The target was a DUF6894 domain-containing protein.

Target sequence: MPRFFFSIVSGQHILDDDEGSDLASLDQAIEEARKDARELMSEAILQGHDISEGCVVIRDSARELLKVVPFADALDRKP

Starting nanobody, numbered sequentially along the chain: DVQLQASGGGSVQAGGSLRLSCVASQNTFFFLRIGWYRQVPGSQRERVALIRIAHIYYAGSVEGRFTISRDNAKNSIYLQMNNLKPEDSAVYYCRASGSGVYWGQGTQVTVSS

This is the structural model for those sequences.
């Protein structure tokens, strides 16, 4: 099972993933990143902050970049 | 610098329950991963339960018996441990990671047959 590492970038804050998660595919990792983005934005709103400029960065075990998932892309903006 | 303070350990008979608490010195919003690990003397620490932002994971040996939860307003996580078994006896630690890796002091859980 491939392992994916989820880092969070929001403003000047960087949260690094030291453990990673074993997931079946990159598509599954992207969906987990989208859920994470929504959770983070929800909590930030409760604290009075807009962090929609942030992103989740997905890397493999070699620390190679696989995908950048902007927080804003986790929201459905299409009517 | 992040400080984590775990509490709630103790002695209990098999089949009993305990609830562990871990209080962080800063808002848990800033942790990528936060959860509970345990260690029996002479062994490596093992992951018991983990919150990774929107996702929760349990070790197979505790699934269905232990529940992790988070209260961001109190900068706290909890581990509700039900139907405890002697093999659950260990020192339990809370751990957080994100901007660094942080460990709380251990709290002893002892389950008697």
């Amino acid at each position: 099972m491939p392992r994916f590492f989820f880092s969070i970038v929001s403003g000047q804050h960087i949260l690094d993933d030291d453990e990673g998660s074993d997931l079946a595919s990159l598509d599954q990792a992207i969906e987990e990143a989208r859920k994470d983005a929504r959770e983070l934005m929800s909590e930030a709103i409760l604290q009075g902050h807009d962090i929609s400029e942030g992103c989740v960065v997905i890397r493999d075990s070699a620390r190679e970049l696989l995908k950048v998932v902007p927080f804003a892309d986790a929201l459905d903006r299409k009517p | 610098d992040v400080q984590l303070q775990a509490s709630g350990g103790g002695s209990v008979q098999a089949g009993g329950s305990l609830r562990l608490s871990c209080v962080a010195s800063q808002n848990t919003f800033f942790f990528l991963r936060i959860g509970w690990y345990r260690q029996v003397p002479g062994s490596q620490r093992e992951r018991v339960a983990l919150i990774r932002i929107a996702h929760i994971y349990y070790a197979g040996s505790v699934e269905g018996r232990f529940t992790i939860s988070r209260d961001n307003a109190k900068n706290s996580i909890y581990l509700q441990m039900n139907n405890l078994k002697p093999e659950d006896s260990a020192v339990y630690y809370c751990r957080a990671s994100g901007s660094g890796v942080y460990w709380g002091q251990g709290t002893q859980v002892t389950v008697s047959s």

All structures and binding effects described here were predicted by computation, and none was measured.

The first step, L32R+I53M+Y57F, was predicted to destabilize the complex severely. In CDR1, R32 formed salt bridges with target D17 and D36, where leucine had only packed against D17. In CDR2, M53 lost isoleucine's contacts with target I8 and E39, and F57 lacked the hydroxyl that had hydrogen-bonded to target E32. Binder Y37 and R47 also released target E19. These losses apparently outweighed the new charge pairing, and the starting design remained the running best.

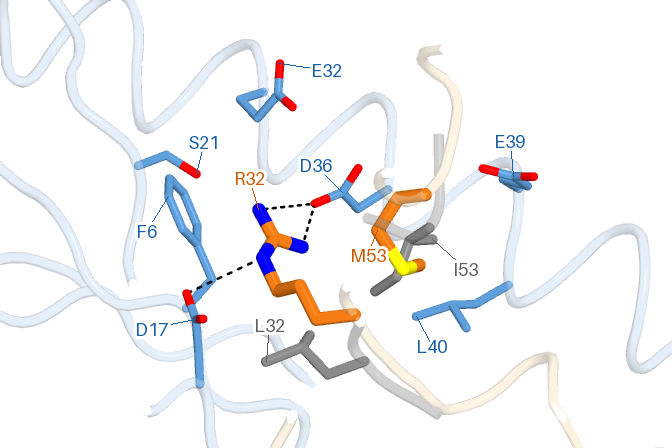
L32R and I53M near target F6, D17, D36 and L40, with old side chains in gray, new ones in orange and target residues in blue. The close-ups each come from a single predicted structure, whose polar contacts are dashed; the text follows the consensus of the predictions, so the two can differ.

With R52K+H55N in CDR2, the modelled interface improved. K52 retained arginine's packing against target F6 and its salt bridges to E32 and D36. N55 kept the hydrogen bonds to target D36 and the E32 backbone but no longer touched K35. Smaller side chains may have fitted this acidic helix more comfortably, and the pair was carried forward.

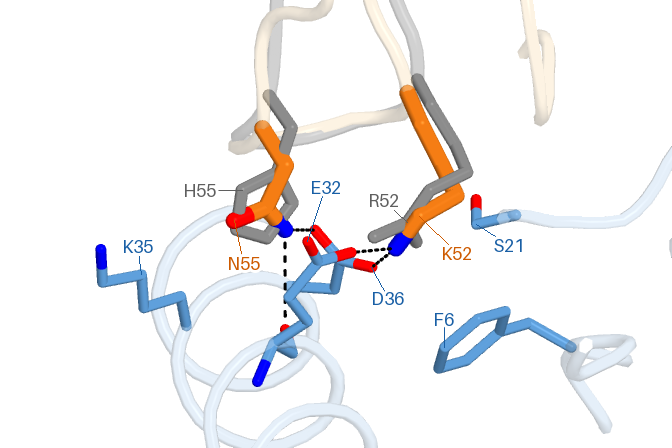
R52K and H55N beside target F6, E32, K35 and D36.

S99K in CDR3 was predicted to be harmless but offered no clear gain. The longer lysine lay against target L15, which serine had only grazed. This added packing seemed to count for little, and the edit was not kept.

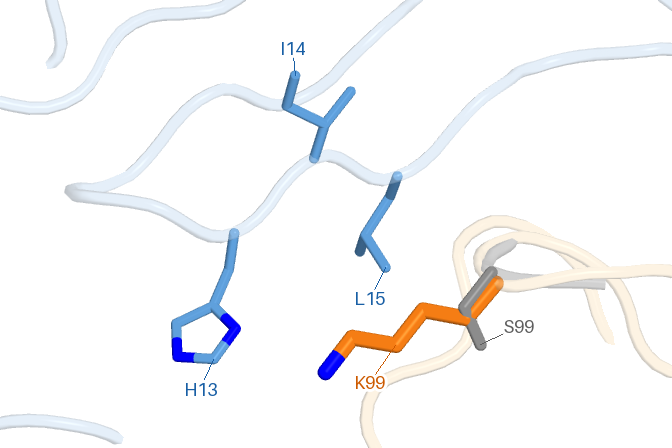
S99K alongside target H13, I14 and L15.

The CDR2 edits I53L+N55H were expected to hurt. L53 still met target I8, D36 and L40 but lost E39, while H55 regained contact with target K35 and gave up the hydrogen bond to the E32 backbone. Either the altered branching or the bulkier ring could have disturbed the fit along the helix.

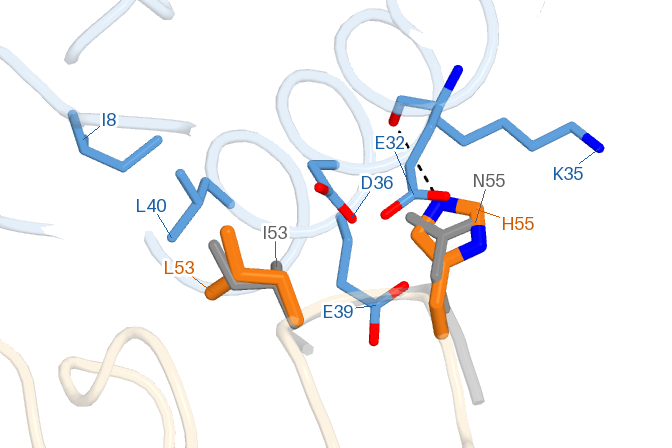
I53L and N55H with target I8, E32, K35, D36 and L40.

The modelled interface deteriorated with F30I+A54D. In CDR2, A54 had packed against target K35 and E39 and made a backbone hydrogen bond to D36. Aspartate kept only the E39 contact, placing like charges together, a plausible source of repulsion. In CDR1, I30 packed more fully against target L15, but neighbouring binder F29 lost target L40 and E43.

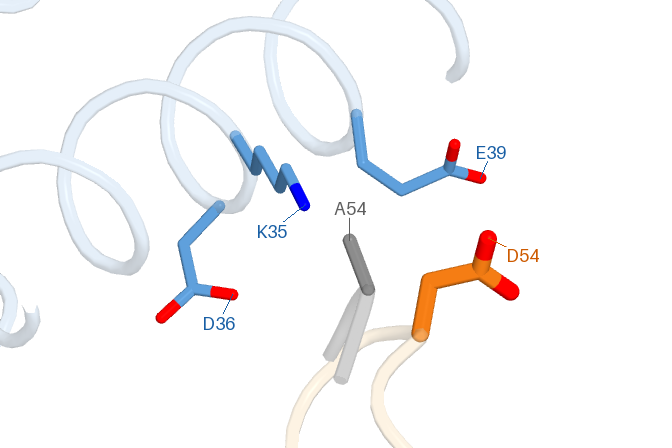
A54D next to target K35, D36 and E39.

L32I+R33M+R95D was predicted to be very harmful, and the binder could not be placed reliably on the target. In the running best, R33 in CDR1 had paired with target D17, and R95 in CDR3 with target D18 and E19. Removing these positive charges and adding a negative one probably spoiled the match to this acidic loop.

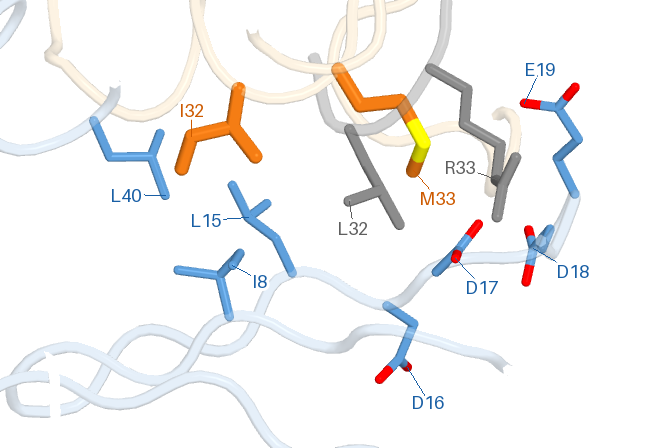
R33M and L32I with the target stretch from L15 to E19.

The next step, N27T+F29P+A54D, was predicted to destabilize the complex. In CDR1, T27 made no stable contact, and P29 lost the phenylalanine's packing against target L40 and E43, although binder F30 took over the L40 contact. D54 again sat close to target E39, consistent with repulsion, but its effect could not be separated from the CDR1 changes.

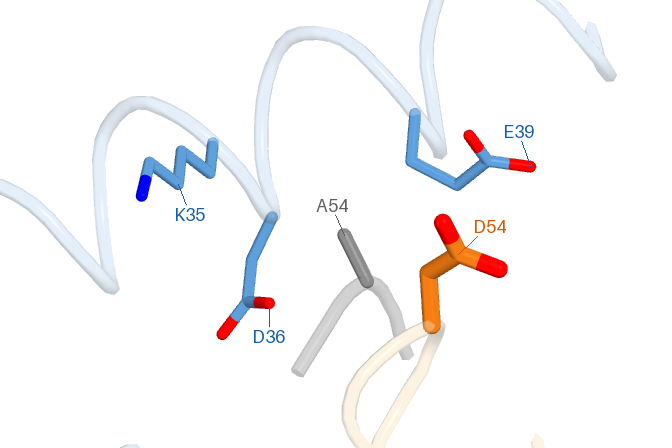
A54D and the target helix residues K35, D36 and E39.

F30S+R33Y+I53F was expected to hurt. Y33 preserved hydrogen bonding to the target loop but could not reproduce arginine's salt bridge to D17. Salt bridges from binder R47, R70 and R95 to target E19, E39 and D18, respectively, also disappeared. Since S30 stayed peripheral and F53 kept isoleucine's partners, lost charge pairing was the likeliest explanation.

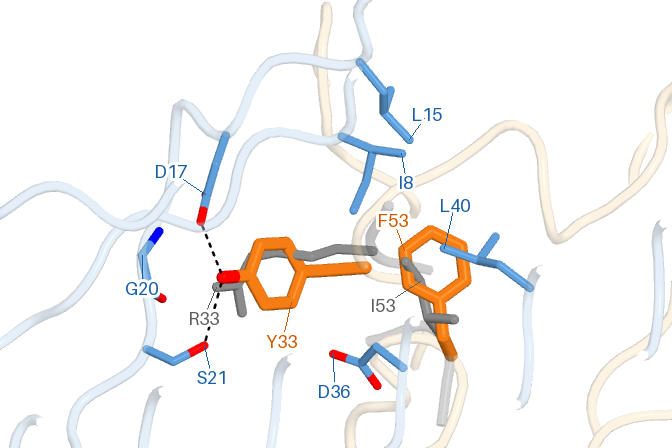
R33Y and I53F among target I8, D17, G20, S21, D36 and L40.

F29I+R33E+R95Y was predicted to destabilize the complex greatly, leaving no trustworthy binding arrangement. The edits removed the ring that had rested on target L40 and E43, along with the arginines that had engaged target D17, D18 and E19. A glutamate at binder position 33 would presumably be repelled by that loop.

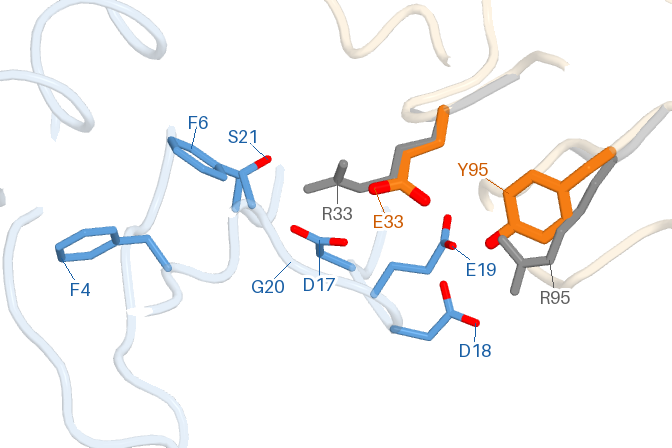
R33E and R95Y laid onto the earlier design's pose, near target D17, D18, E19 and S21.

With L32V alone, the modelled interface deteriorated. This CDR1 valine kept the contact with target D17 and added L15, while binder S97 gained a hydrogen bond to target D18. The contacts did not explain the result, and leucine was retained.

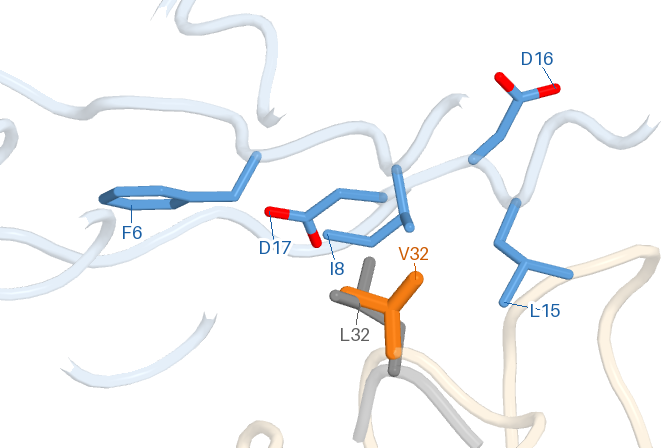
L32V beside target I8, L15, D16 and D17.

L32K+R33T+A54E was expected to hurt badly, and no dependable model of the complex emerged. Threonine could not supply the reach or charge with which R33 had met target D17, and E54 introduced an acid where alanine had touched target E39. Either could have contributed, as could the lysine replacing hydrophobic L32.

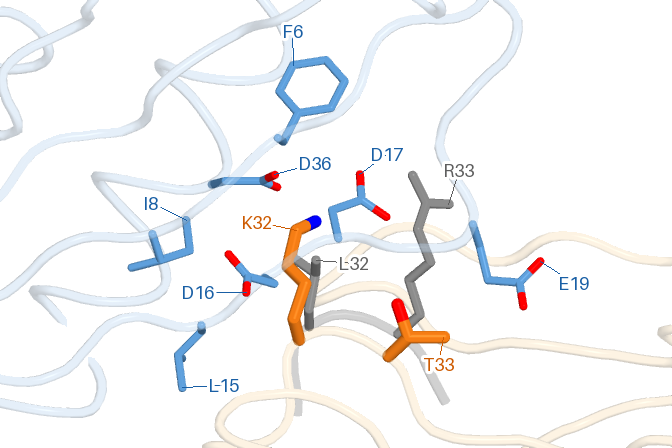
L32K and R33T with target F6, I8, D17, E19 and D36.

F30G in CDR1 was predicted to stabilize the complex and joined R52K+H55N in the running best. Both phenylalanine and glycine only brushed target L15. Binder I53 lost its contact with target I8, and binder R70 its salt bridge to target E39, so the contacts did not account for the gain. Removing a little-used ring, or freeing the backbone, may have let the loop settle more favourably.

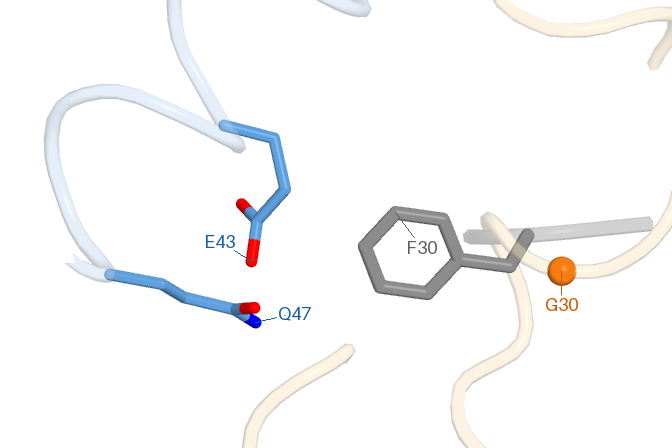
F30G shown with target E43 and Q47.

After L32M+Y57L, the modelled interface deteriorated sharply. In the running best, L32 had packed against target I8 and D17, and Y57 had hydrogen-bonded to target S21 and E32. Neither replacement held a lasting contact. Binder F31 picked up target L15 and L40 as binder F29 left E39 and E43, suggesting that CDR1 had shifted.

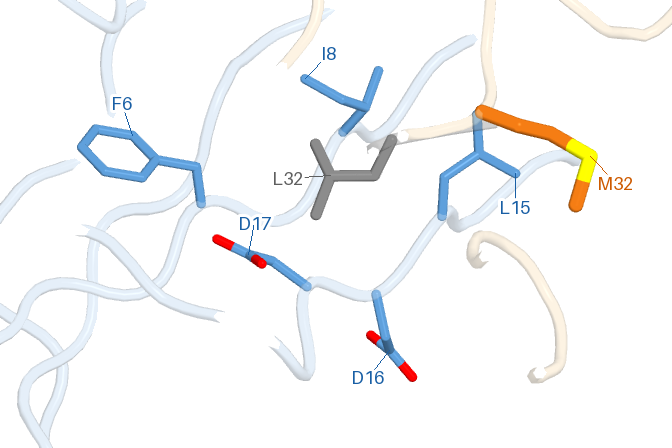
L32M near target F6, I8, L15 and D17.

L50H+Y57W+S99K was predicted to be helpful, and all three edits entered the running best. In CDR2, H50 lost leucine's marginal contact with target E19, and W57 gave up tyrosine's hydrogen bonds to target S21 and E32. K99 packed against target L15, as it had earlier without benefit, and binder R47 came close to the like-charged target R3. These contacts offered no clear reason for the gain, which could not be assigned to any one edit.

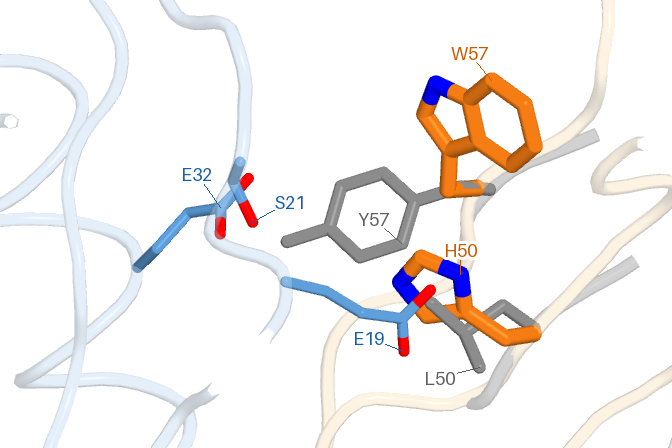
Y57W and L50H with target E19, S21 and E32.

The CDR3 edits S97H+K99I were predicted to be strongly harmful. H97 made hydrogen bonds to target D18 and the D16 backbone, where serine had hardly engaged the loop. However, binder G98 lost its backbone pairing with target D16, and I99 largely withdrew from target L15. The larger residue at position 97 may have gained its contacts by pulling the CDR3 backbone out of place.

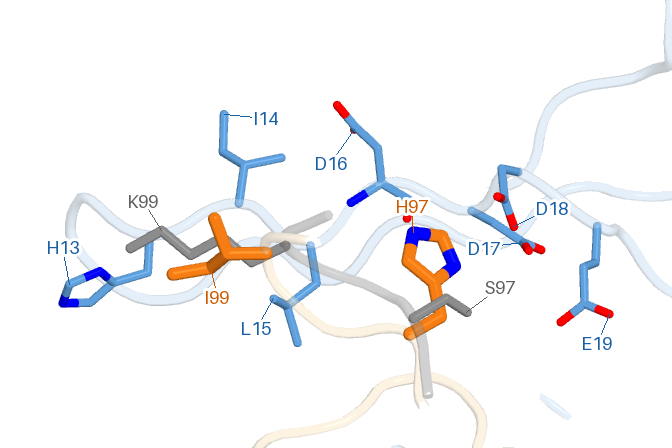
S97H and K99I along the target stretch from H13 to E19.

K52R, a reversion in CDR2, was expected to hurt. Arginine kept lysine's contacts with target F6, E32 and D36 and even added a hydrogen bond to target S21. The preference for lysine was thus isolated here, though not explained by the contacts. The broader guanidinium group may have been harder to accommodate.

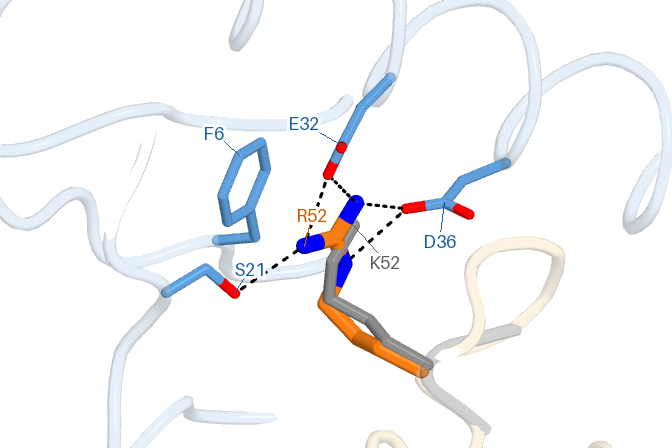
K52R among target F6, S21, E32 and D36.

F31W+A54G+R95H was predicted to destabilize the complex markedly. In CDR3, H95 lost arginine's salt bridges to target D18 and E19, as might be expected of a shorter, mostly neutral side chain. G54 kept its backbone hydrogen bonds but lost alanine's packing against target K35 and E39, while W31 stayed at the margin. The missing charge was a likely contributor, although it was not tested alone.

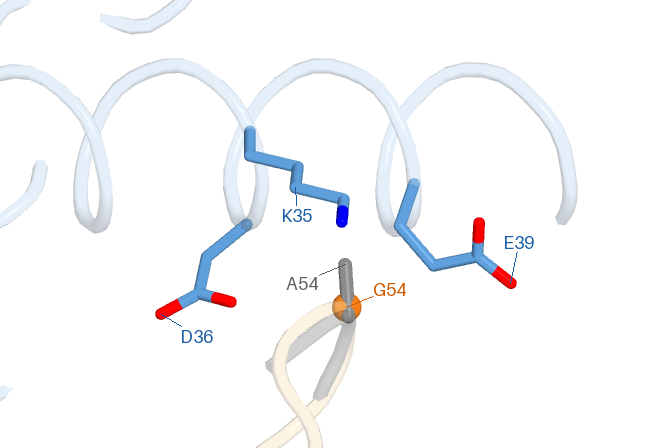
A54G facing target K35, D36 and E39.

The modelled interface deteriorated greatly with F29W+R33H+A54L. W29 kept the packing against target E39 and E43. H33, however, traded the salt bridge to target D17 for a hydrogen bond and lost G20 and S21. L54 lost the backbone hydrogen bonds to target K35 and D36, perhaps because its bulk held CDR2 away from the helix.

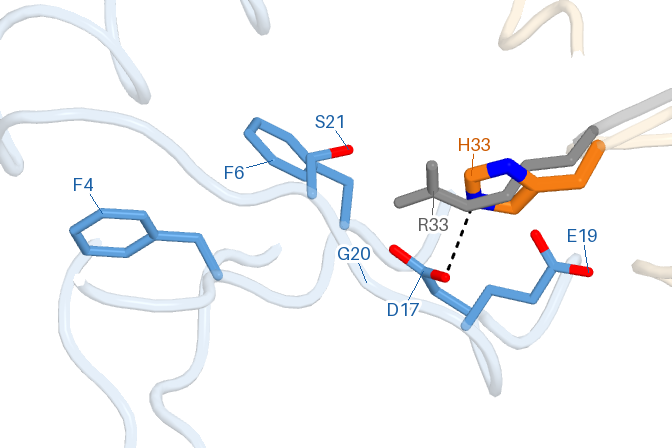
R33H near target D17, E19, G20 and S21.

G30N+K52R was predicted to be harmful. N30, like glycine, scarcely reached target L15. R52 again added a hydrogen bond to target S21, and binder K99 gained one to target H13. The outcome agreed with that of K52R alone, leaving the effect of the asparagine uncertain, and neither edit was kept.

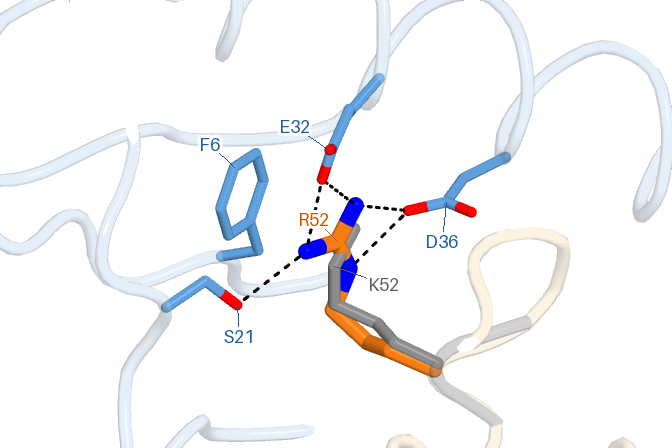
K52R with target F6, S21, E32 and D36.

The best design overall carried F30G+L50H+R52K+H55N+Y57W+S99K. Its modelled interface was much improved over the start and was predicted with confidence.

Final nanobody sequence: DVQLQASGGGSVQAGGSLRLSCVASQNTFGFLRIGWYRQVPGSQRERVAHIKIANIWYAGSVEGRFTISRDNAKNSIYLQMNNLKPEDSAVYYCRASGKGVYWGQGTQVTVSS

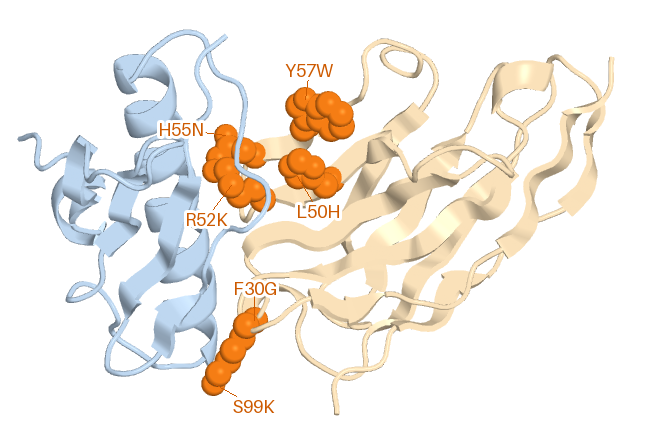
The whole final complex, with the target in pale blue, the binder in pale orange and side chains that differ from the start as orange spheres.

Taken together, the predictions favoured a binder that presented positive charge to two acidic regions of the target. At the target loop from D17 to E19, they favoured binder R33 and R95, supported by framework Y37 and R47 and by backbone pairing between binder G98 and target D16. Every variant that replaced R33 or R95 fared worse, although each carried other edits too. At the target helix, they favoured lysine over arginine at binder position 52, facing target E32 and D36. The best design surrounded this lysine with hydrophobic I53 against target L40, small, uncharged A54 close to the helix, and hydrogen-bonding N55.

In CDR1, the favoured combination was an aromatic F29 against target E39 and E43, glycine at position 30 and leucine at position 32. Binder H50, W57 and K99 were predicted to help as a group, with no individual benefit established. The predictions argued against removing the loop-facing arginines, placing an acidic or bulky residue at binder position 54, replacing binder L32, or disturbing the CDR3 backbone pairing. Additional hydrogen bonds or packing contacts did not by themselves signal a better modelled interface.